# Building an antibody interface around a lectin's tryptophan

A tryptophan in one loop of the target sits among side chains from both chains of the starting antibody Fv. The target is a bulb-type lectin domain-containing protein from Percomorphaceae.

Target sequence: MSKNSISTNQELRKGESLVSVNGNFKAILQEDGNFVVYKWSPIWATATNGKNPARLLLQSDSNLVLYTQDDKPVWSSGTAINADIRTMRLTLTNDGRLVVTRNGAQIWSS

Starting design: VH: EVQLVQSGAEVKKPGESLKISCKGSGYTFTDYLIGWVRQMPGKGLEWMGIIDLDDSVTRYSPSFQGQVTISADKSITTAYLQWSSLKASDTAMYYCARTSWEHLYRFPYWGQGTLVTVSS VL: DIVMTQTPLSSPVTLGQPASISCRSSQSLLNILGNQVLSWLQQRPGQPPRLLIYKASTRDSGVPDRFSGSGAGTDFTLKISRVEAEDVGVYYCMQTLELPFTFGGGTKVEIK

A model of the two together, with the target as the first chain:
Amino acid sequence: MSKNSISTNQELRKGESLVSVNGNFKAILQEDGNFVVYKWSPIWATATNGKNPARLLLQSDSNLVLYTQDDKPVWSSGTAINADIRTMRLTLTNDGRLVVTRNGAQIWSS
Amino acid sequence: EVQLVQSGAEVKKPGESLKISCKGSGYTFTDYLIGWVRQMPGKGLEWMGIIDLDDSVTRYSPSFQGQVTISADKSITTAYLQWSSLKASDTAMYYCARTSWEHLYRFPYWGQGTLVTVSS
Amino acid sequence: DIVMTQTPLSSPVTLGQPASISCRSSQSLLNILGNQVLSWLQQRPGQPPRLLIYKASTRDSGVPDRFSGSGAGTDFTLKISRVEAEDVGVYYCMQTLELPFTFGGGTKVEIK
């Protein structure tokens, strides 16, 4: 069953993906380490290919972070705050954007 | 070994339905996409459409939208191409081919083809 | 739709001599990741298509090094440095930059 979002402290691992509700966009953490949004062709990416990330984590400090297997960050949304937030969601929208919300309010987008 | 094995040749009359198959083996079926390609006798290749086997999302060439149905059964690792009412102009060789999102420019594995003959 | 135009339509070649096939696209095939999304397929008589080259210049596994691809943007070339009897068939360029995916009209390589 396809999903269009993950919530606080959930992650995507290599080969895992989000699919927009309308089915037109797919976001994939690729085997080469890049995180890429497709509309059948790439439309956005973290450009982290070759940096060997293992997981994309939506953190309770509001940050979205790509980590290597040994927990070194290789990319982030840059949205960390000094708080423990349990209402985070990362969504792949029907217009092909990745959006991070905190308590329903957008704080970052691709 | 990665294989795509297509169903056998078909001889049909106009107006009949048909469902041909492409069975994948030697890999994790749901990690990939299956595209369908038509080759009319003596002609070039035409892309018909593609299915993502992870989520069953399909996209068709405009020329084939509404003319065929692409589907899959994950439990038997099989993709399908289906007509509800065949026309004589559907006489052609039909190929399935495998790709992935990361390498969408790369179709390294092709089925052997299914010849469909539609004649009155 | 991206139109793919191949030349020549037919390329009769003496065994051991080079062959060169051109493919022109109606728009650039460069994607945002920096890849030229152009592939070359070979179809031997009576056989399914076979991938030769992807990303304009990368040979697929098991493809002999006499096949080479080059080009960028809208102009691409497939070269066979020394044509062998087994190279007889029809060659297609293909773009998968955007839907619908499209093929060139094909180039028949034959021995004269």
């Amino acid at each position: 069953m396809s999903k269009n979002s993950i919530s606080t402290n959930q992650e995507l691992r290599k080969g895992e993906s989000l699919v927009s509700v309308n089915g037109n966009f797919k976001a994939i953490l690729q085997e080469d380490g890049n995180f890429v949004v497709y509309k059948w062709s790439p439309i956005w990416a973290t450009a982290t290919n070759g940096k060997n990330p293992a997981r994309l984590l939506l953190q309770s400090d509001s940050n979205l972070v790509l980590y290597t297997q040994d927990d070194k960050p290789v990319w982030s949304s840059g949205t960390a705050i000094n708080a423990d937030i349990r209402t985070m969601r990362l969504t792949l929208t029907n217009d092909g954007r990745l959006v991070v919300t905190r308590n329903g309010a957008q704080i970052w987008s691709s | 070994e990665v294989q795509l094995v297509q169903s056998g040749a078909e001889v049909k009359k106009p107006g009949e339905s048909l469902k041909i198959s492409c069975k994948g083996s030697g890999y994790t079926f749901t990690d990939y996409l299956i595209g369908w390609v038509r080759q009319m006798p003596g002609k070039g290749l035409e892309w018909m459409g593609i299915i993502d086997l992870d989520d069953s999302v399909t996209r068709y060439s405009p020329s084939f939208q509404g003319q065929v149905t692409i589907s899959a059964d994950k439990s038997i690792t099989t993709a399908y191409l289906q007509w509800s009412s065949l026309k004589a102009s559907d006489t052609a060789m039909y190929y399935c081919a495998r790709t992935s999102w990361e390498h969408l420019y790369r179709f390294p594995y092709w089925g052997q083809g299914t010849l469909v003959t539609v004649s009155s | 739709d991206i139109v793919m135009t191949q030349t020549p339509l037919s390329s009769p070649v003496t065994l051991g001599q080079p062959a060169s096939i051109s493919c022109r696209s109606s728009q650039s095939l460069l994607n945002i990741l920096g890849n030229q999304v152009l592939s070359w397929l070979q179809q031997r008589p009576g056989q399914p298509p076979r991938l030769l080259i992807y990303k304009a210049s990368t040979r697929d596994s098991g493809v002999p090094d006499r096949f080479s691809g080059s080009g960028a943007g809208t102009d691409f070339t497939l070269k066979i440095s020394r044509v062998e009897a087994e190279d007889v068939g029809v060659y297609y360029c293909m773009q998968t930059l955007e839907l619908p995916f499209t093929f060139g009209g094909g180039t028949k390589v034959e021995i004269k």

All structures and changes in binding here are predicted, not measured. Numbering is sequential along each chain; binder residues carry VH or VL, and unprefixed residues are the target's.

The tryptophan, Trp40, meets VH Leu33, VH Ile50 and VL Leu99, among others. Nearby, CDR-H2 faces Lys26, while CDR-L1 covers Pro42 through Trp44. The starting design is the first running best.

## Around Asp32, Lys26 and Pro42

The first variant pairs VH E102P with VL L33I. VH Glu102 lies against Gln30 and Asp32 and hydrogen-bonds to the backbone of Glu31 and Asp32; VL Leu33 rests on Pro42. Model output for the pair is greatly impaired binding. No reliable pose emerges. Proline may disrupt the hydrogen bonds, but neither mutation is isolated.

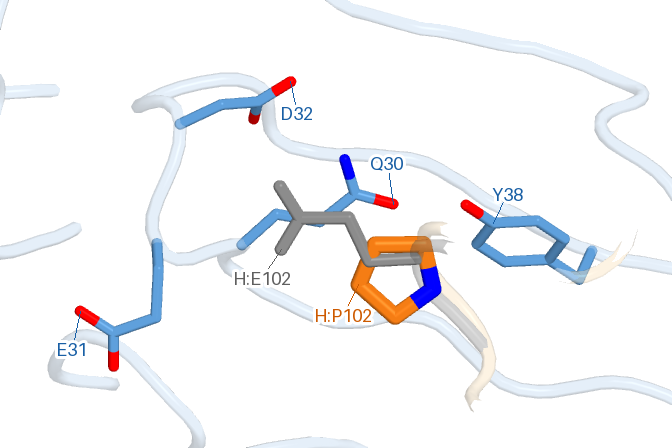
VH E102P, with the old side chain gray, the new one orange, and target Gln30, Glu31, Asp32 and Tyr38 blue. Only one of the repeated predictions is pictured each time, with dashes for its possible hydrogen bonds; a bond that most other predictions lack is treated as absent in the text.

Next come VH D52Y, VH L104I, VL I32V and VL L33Y. The original residues respectively form a salt bridge with Lys26, touch Trp40, cover Pro42 through Trp44, and meet Pro42. The set is a large predicted loss for binding. Its placement is uncertain, and the missing salt bridge is only one possible cause.

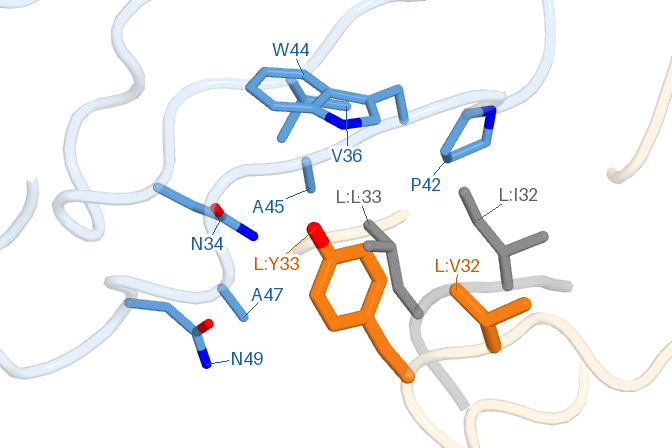
VL I32V and VL L33Y, laid onto the earlier pose near target Val36, Pro42 and Trp44.

The binder is changed by VL N31K alone, at a CDR-L1 asparagine that grazes Pro42. What follows for modelled binding is severe impairment. No dependable complex results; perhaps the long, positive lysine fits poorly here.

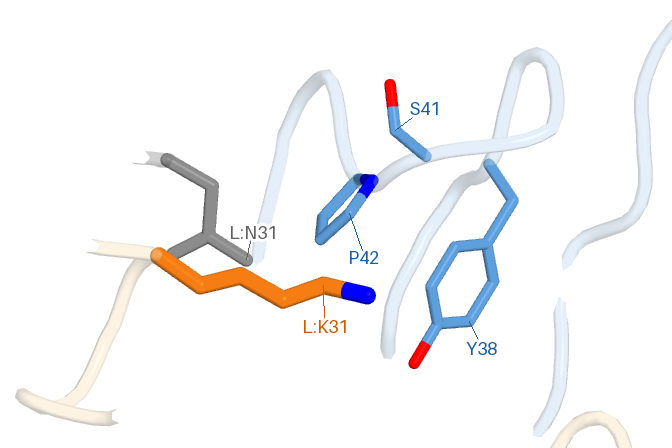
VL N31K beside target Tyr38, Ser41 and Pro42.

Another variant combines VH D55N, VH L104I, VH Y105D and VL N31D. VH Asp55 brushes Ser2, Val19 and Lys26, VH Leu104 touches Trp40, VH Tyr105 has no lasting contact, and VL Asn31 grazes Pro42. Binding is expected to increase, and this becomes the running best.

VL Asp31 now rests on Pro42, and VL Leu33 reaches Val36. VH Ile104 keeps Trp40, VH Asn55 brushes only Ser2 and Val19, and VH Asp105 still lacks a steady partner. A closer fit of CDR-L1 may help, though no single mutation can take the credit.

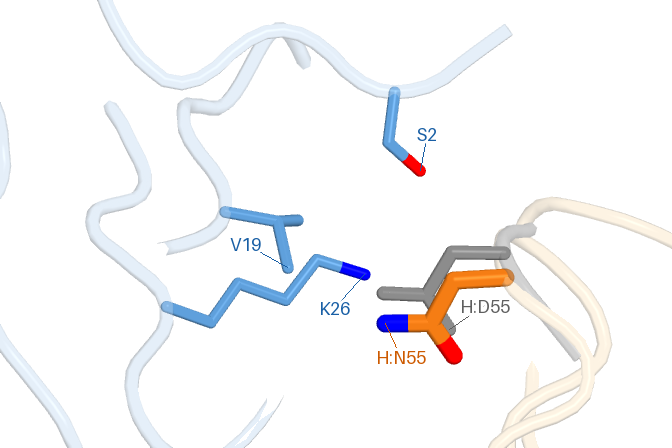
VH D55N near target Ser2, Val19 and Lys26.

## Trp40 and the Gly23 loop

VH V57I and VL F101P replace a CDR-H2 valine that skims Gly23 and a CDR-L3 phenylalanine lying against Trp40. Model output is greatly improved binding, so both are carried forward. VH Ile57 skims Val19 as well as Gly23, and VL Pro101 keeps the Trp40 contact, although VH Leu33 loses its own. VH Arg59 gains hydrogen bonds to the backbone of Gly23 and Lys39, suggesting that the pair lets CDR-H2 settle more favorably.

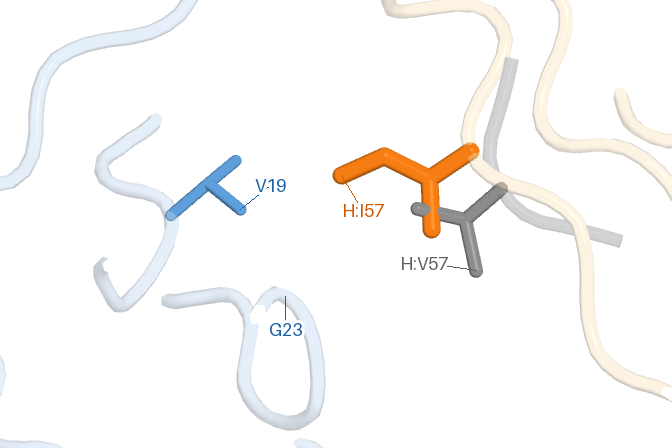
VH V57I beside target Val19 and Gly23.

The next variant carries VH W101P, VL T96N, VL L97V and VL P101T. VH Trp101 lies against Lys26, Ile28, Tyr38 and Trp40, with a backbone hydrogen bond to Tyr38. VL Thr96 and VL Leu97 make backbone hydrogen bonds to Trp40 and Ser41 respectively, and VL Pro101 touches Trp40. The combination is a large computed loss. No trustworthy pose remains, plausibly because CDR-H3 loses a broad ring while CDR-L3 is also disturbed.

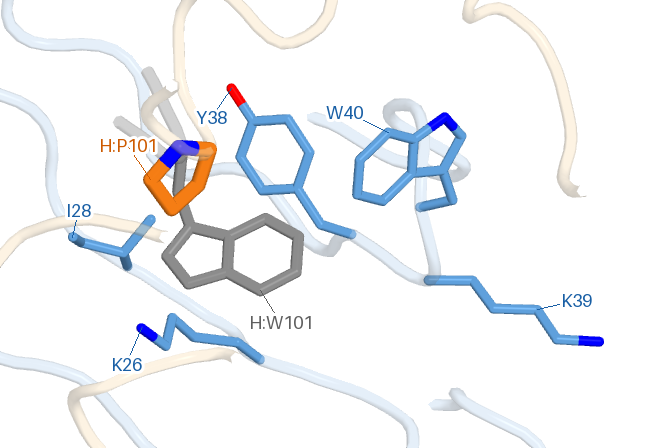
VH W101P among target Lys26, Ile28, Tyr38 and Trp40.

The binder is changed by VH W101V, VH E102N, VL I32Y and VL T96Y, at positions facing Tyr38, Asp32, Trp44 and Trp40 respectively. Severe impairment of binding is predicted, with no clear placement. Valine cannot cover the surface that tryptophan does, and the tyrosines may crowd their neighbors, but these effects cannot be separated.

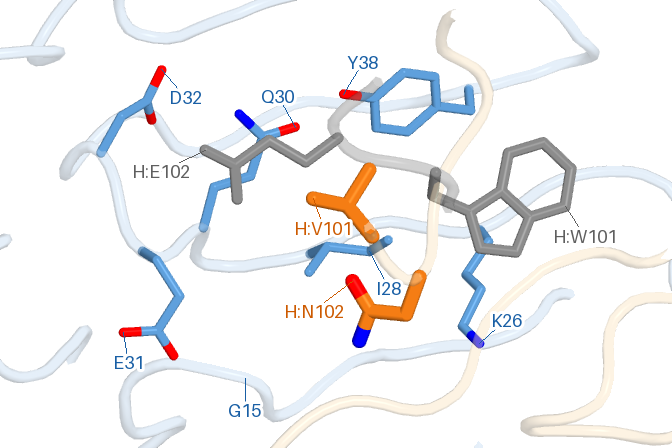
VH E102N and VH W101V, laid onto the earlier pose near target Ile28, Gln30, Asp32 and Tyr38.

VH D54Y, VH R59Q, VH W101I and VL I32L alter, in order, a salt bridge to Lys26, hydrogen bonds to the backbone of Gly23, Asn24 and Lys39, the ring against Tyr38, and the cover over Pro42 through Trp44. Binding is expected to fall sharply relative to the running best. The new contacts are unresolved; losing polar anchors and aromatic packing together is a plausible cause.

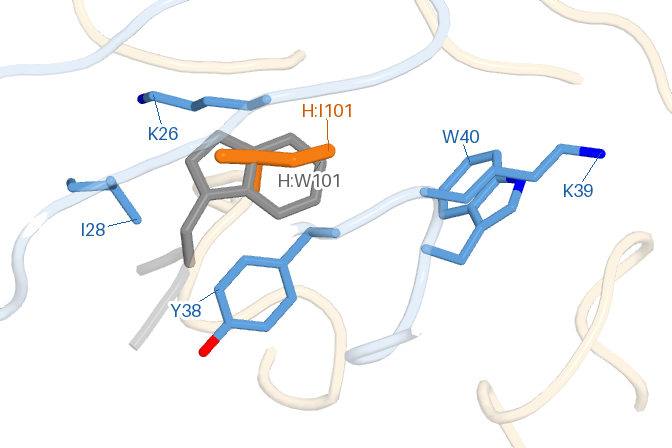
VH W101I among target Lys26, Ile28, Tyr38 and Trp40.

VL P101L changes only the proline against Trp40. The model gives improved binding, making this the running best. VL Leu101 also contacts Trp40, while VH Arg59 gives up its bond to Gly23. Leucine may fit the ring better than proline, though the contacts alone do not explain the gain.

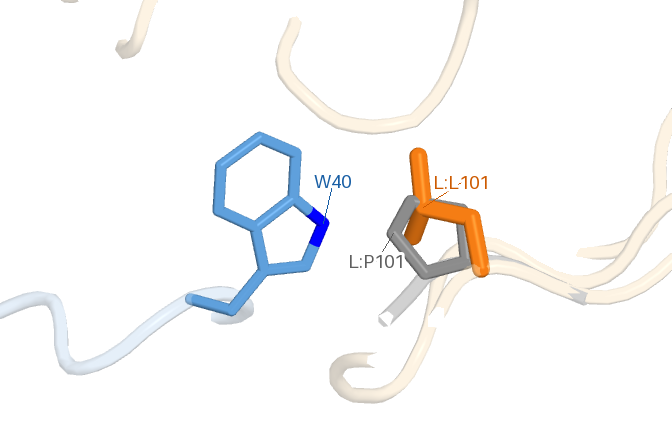
VL P101L beside target Trp40.

VH R59K replaces the arginine still bonded to the backbone of Asn24 and Lys39. It is predicted to be roughly binding-neutral, and arginine stays. Lysine only brushes Gly23, Asn24 and Lys39, so those hydrogen bonds may be worth less than they appear.

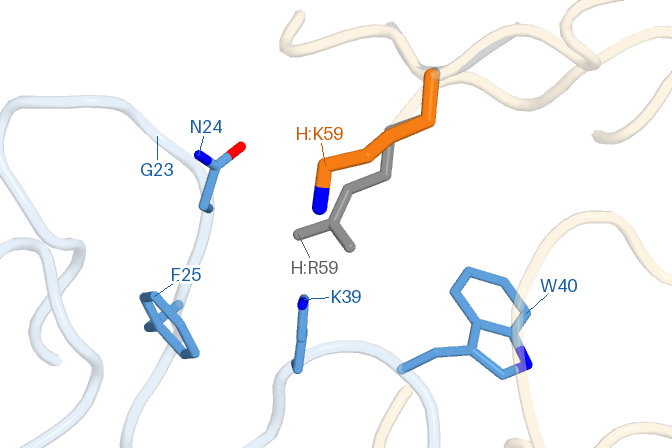
VH R59K near target Gly23, Asn24 and Lys39.

## Lys26 and its neighbors

The binder is changed by VH D54A, VH I57V, VH I104H and VL T96S. The outgoing residues respectively pair with Lys26, rest on Gly23, touch Tyr38 and Trp40, and make a backbone hydrogen bond to Trp40. What follows is little net effect on predicted binding, and none is kept.

VH Ala54 loses the salt bridge and VH Val57 only skims Gly23, while VH His104 reaches Ser41 and, like VL Ser96, adds a hydrogen bond to Trp40. Gains and losses may cancel.

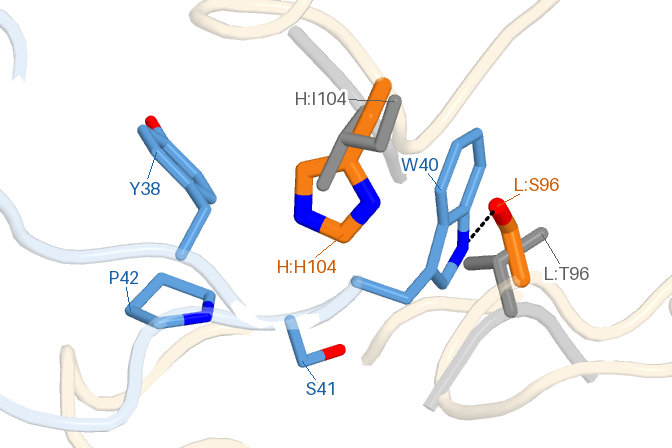
VH I104H and VL T96S around target Tyr38, Trp40 and Ser41.

VH D52R reverses the charge of the other aspartate paired with Lys26. With this variant, binding is expected to decrease steeply. The pose shifts: VH Arg52 merely grazes Val19 and Gly23, VH Trp101 leaves Ile28, and VH Arg59 trades its bonds to the target backbone for another to Asn24. Replacing attraction to Lys26 with a bulky like charge probably drives the shift.

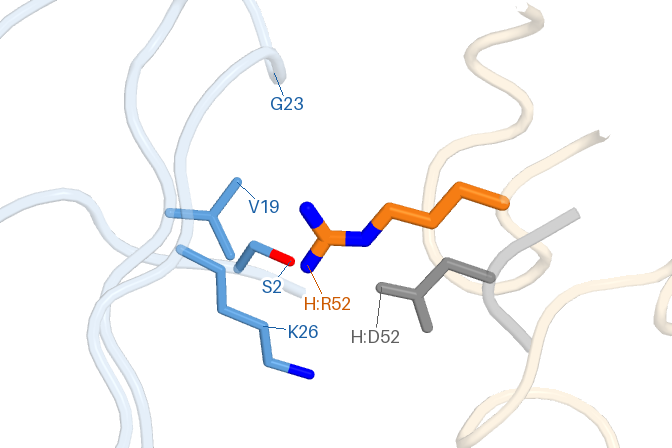
VH D52R near target Val19, Gly23 and Lys26.

VH L33P and VH I57V change residues resting on Trp40 and Gly23 respectively. Model output for the pair is greatly impaired binding. Valine still meets Gly23, whereas proline makes no stable contact. That points toward lost Trp40 packing or a distorted CDR-H1, although the proline is not tested alone.

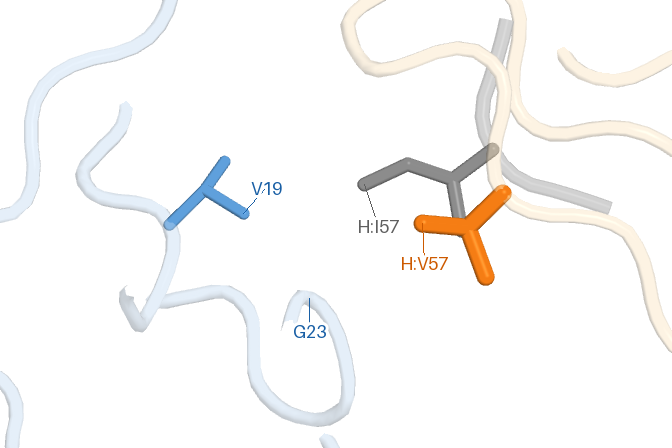
VH I57V beside target Val19 and Gly23.

## The flanks at Asp32 and Trp44

VH E102Y comes with VL L101M. The glutamate touches Gln30 and Glu31 and bonds to the backbone of Glu31 and Asp32; the leucine meets Trp40. The pair is a predicted loss for binding. Tyrosine lies against Gln30 and Asp32 without those bonds, and methionine retains Trp40. VH Arg59 loses its bonds to the target backbone and leans on Trp40. The lost hydrogen bonds may outweigh any relief of repulsion from Asp32.

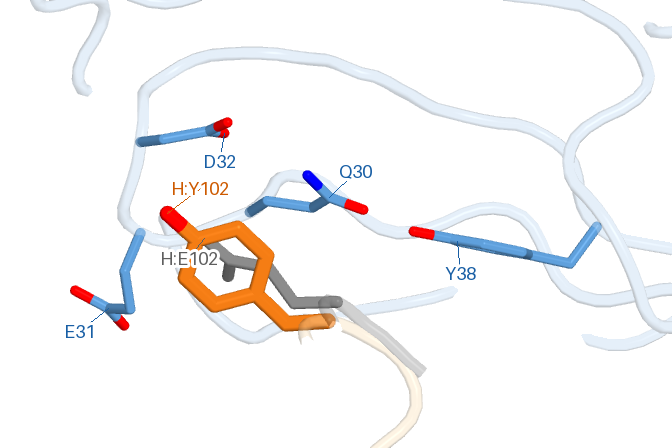
VH E102Y beside target Gln30, Glu31 and Asp32.

The binder is changed by VL I32L, where isoleucine covers Pro42, Ile43 and Trp44. Computed binding is about the same, so isoleucine stays. Leucine covers the same residues, suggesting that this hydrophobic patch accepts either branching pattern.

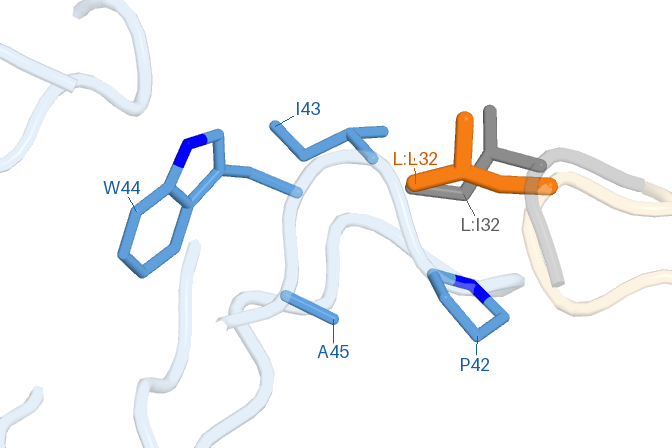
VL I32L against target Pro42, Ile43 and Trp44.

VH D54W, VH E102L, VL D31L and VL L33M replace, respectively, a Lys26 partner, the glutamate bonded to Glu31 and Asp32, an aspartate now only grazing Pro42, and a leucine resting on Pro42. Binding is expected to drop far below the running best. No credible pose is found; hydrophobic replacements for the acidic residues may leave polar target groups unsatisfied.

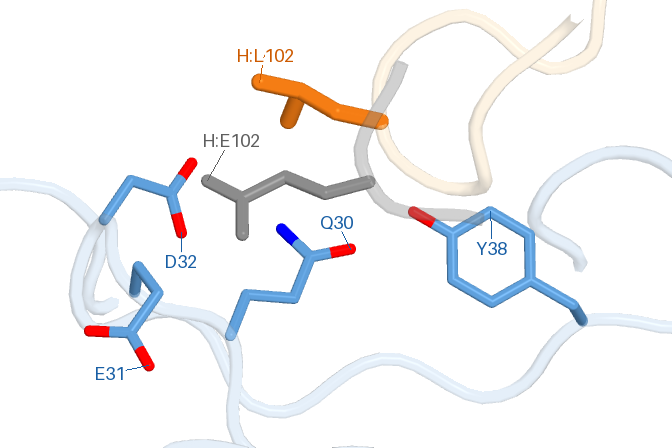
VH E102L beside target Gln30, Glu31 and Asp32.

VH D52W, VH R59N, VL I32Y and VL T96A alter, in order, a Lys26 salt bridge, the bonds to Asn24 and Lys39, the cover over Pro42 through Trp44, and a backbone partner of Trp40. The model gives greatly impaired binding, without a settled pose. Lost charge pairing and added aromatic bulk could both contribute.

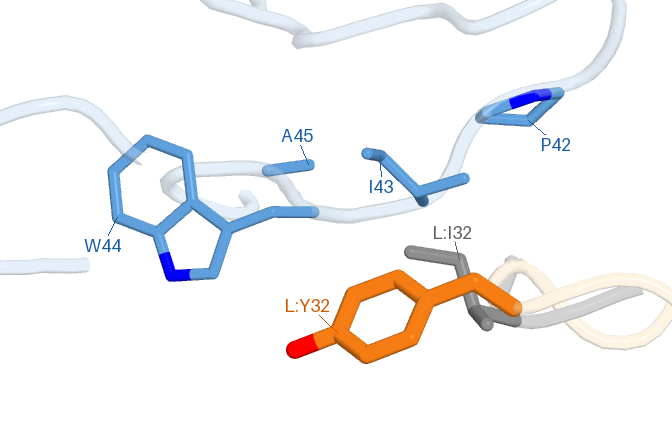
VL I32Y against target Pro42, Ile43 and Trp44.

## The whole interface

The overall best carries VH D55N, VH V57I, VH L104I, VH Y105D, VL N31D and VL F101L, the last reached through proline. Its interface is modelled with confidence, and its predicted binding is far better than the starting design's.

Final design: VH: EVQLVQSGAEVKKPGESLKISCKGSGYTFTDYLIGWVRQMPGKGLEWMGIIDLDNSITRYSPSFQGQVTISADKSITTAYLQWSSLKASDTAMYYCARTSWEHIDRFPYWGQGTLVTVSS VL: DIVMTQTPLSSPVTLGQPASISCRSSQSLLDILGNQVLSWLQQRPGQPPRLLIYKASTRDSGVPDRFSGSGAGTDFTLKISRVEAEDVGVYYCMQTLELPLTFGGGTKVEIK

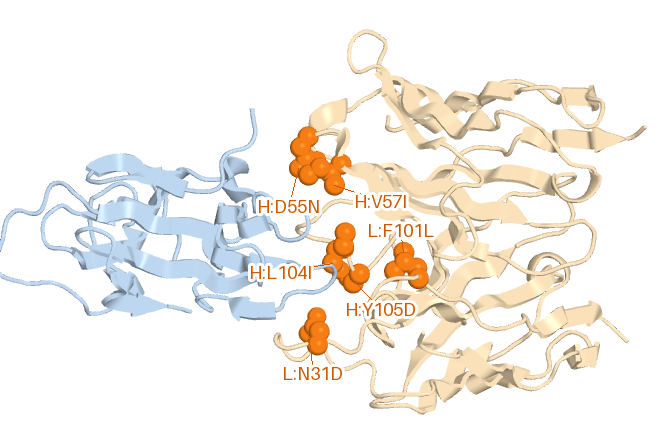
The final complex, with the target pale blue, the binder pale orange, and side chains that differ from the start as orange spheres.

The predictions favor an aliphatic enclosure for Trp40, built from VH Leu33, VH Ile50, VH Ile104, VL Leu99 and VL Leu101, with backbone hydrogen bonds from VL Thr96 to Trp40 and VL Leu97 to Ser41. They also favor keeping the broad ring of VH Trp101 and the hydrogen-bonding VH Glu102, although both are replaced only alongside other mutations.

Lys26 appears to want an acidic partner at VH 52, while the one at VH 54 can be spared in at least one combination. Isoleucine or leucine suits VL 32, and arginine or lysine suits VH 59. The predictions argue against long, positive side chains at VH 52 and VL 31 and, less directly, against proline at VH 33, VH 101 or VH 102 and tyrosine at VL 32.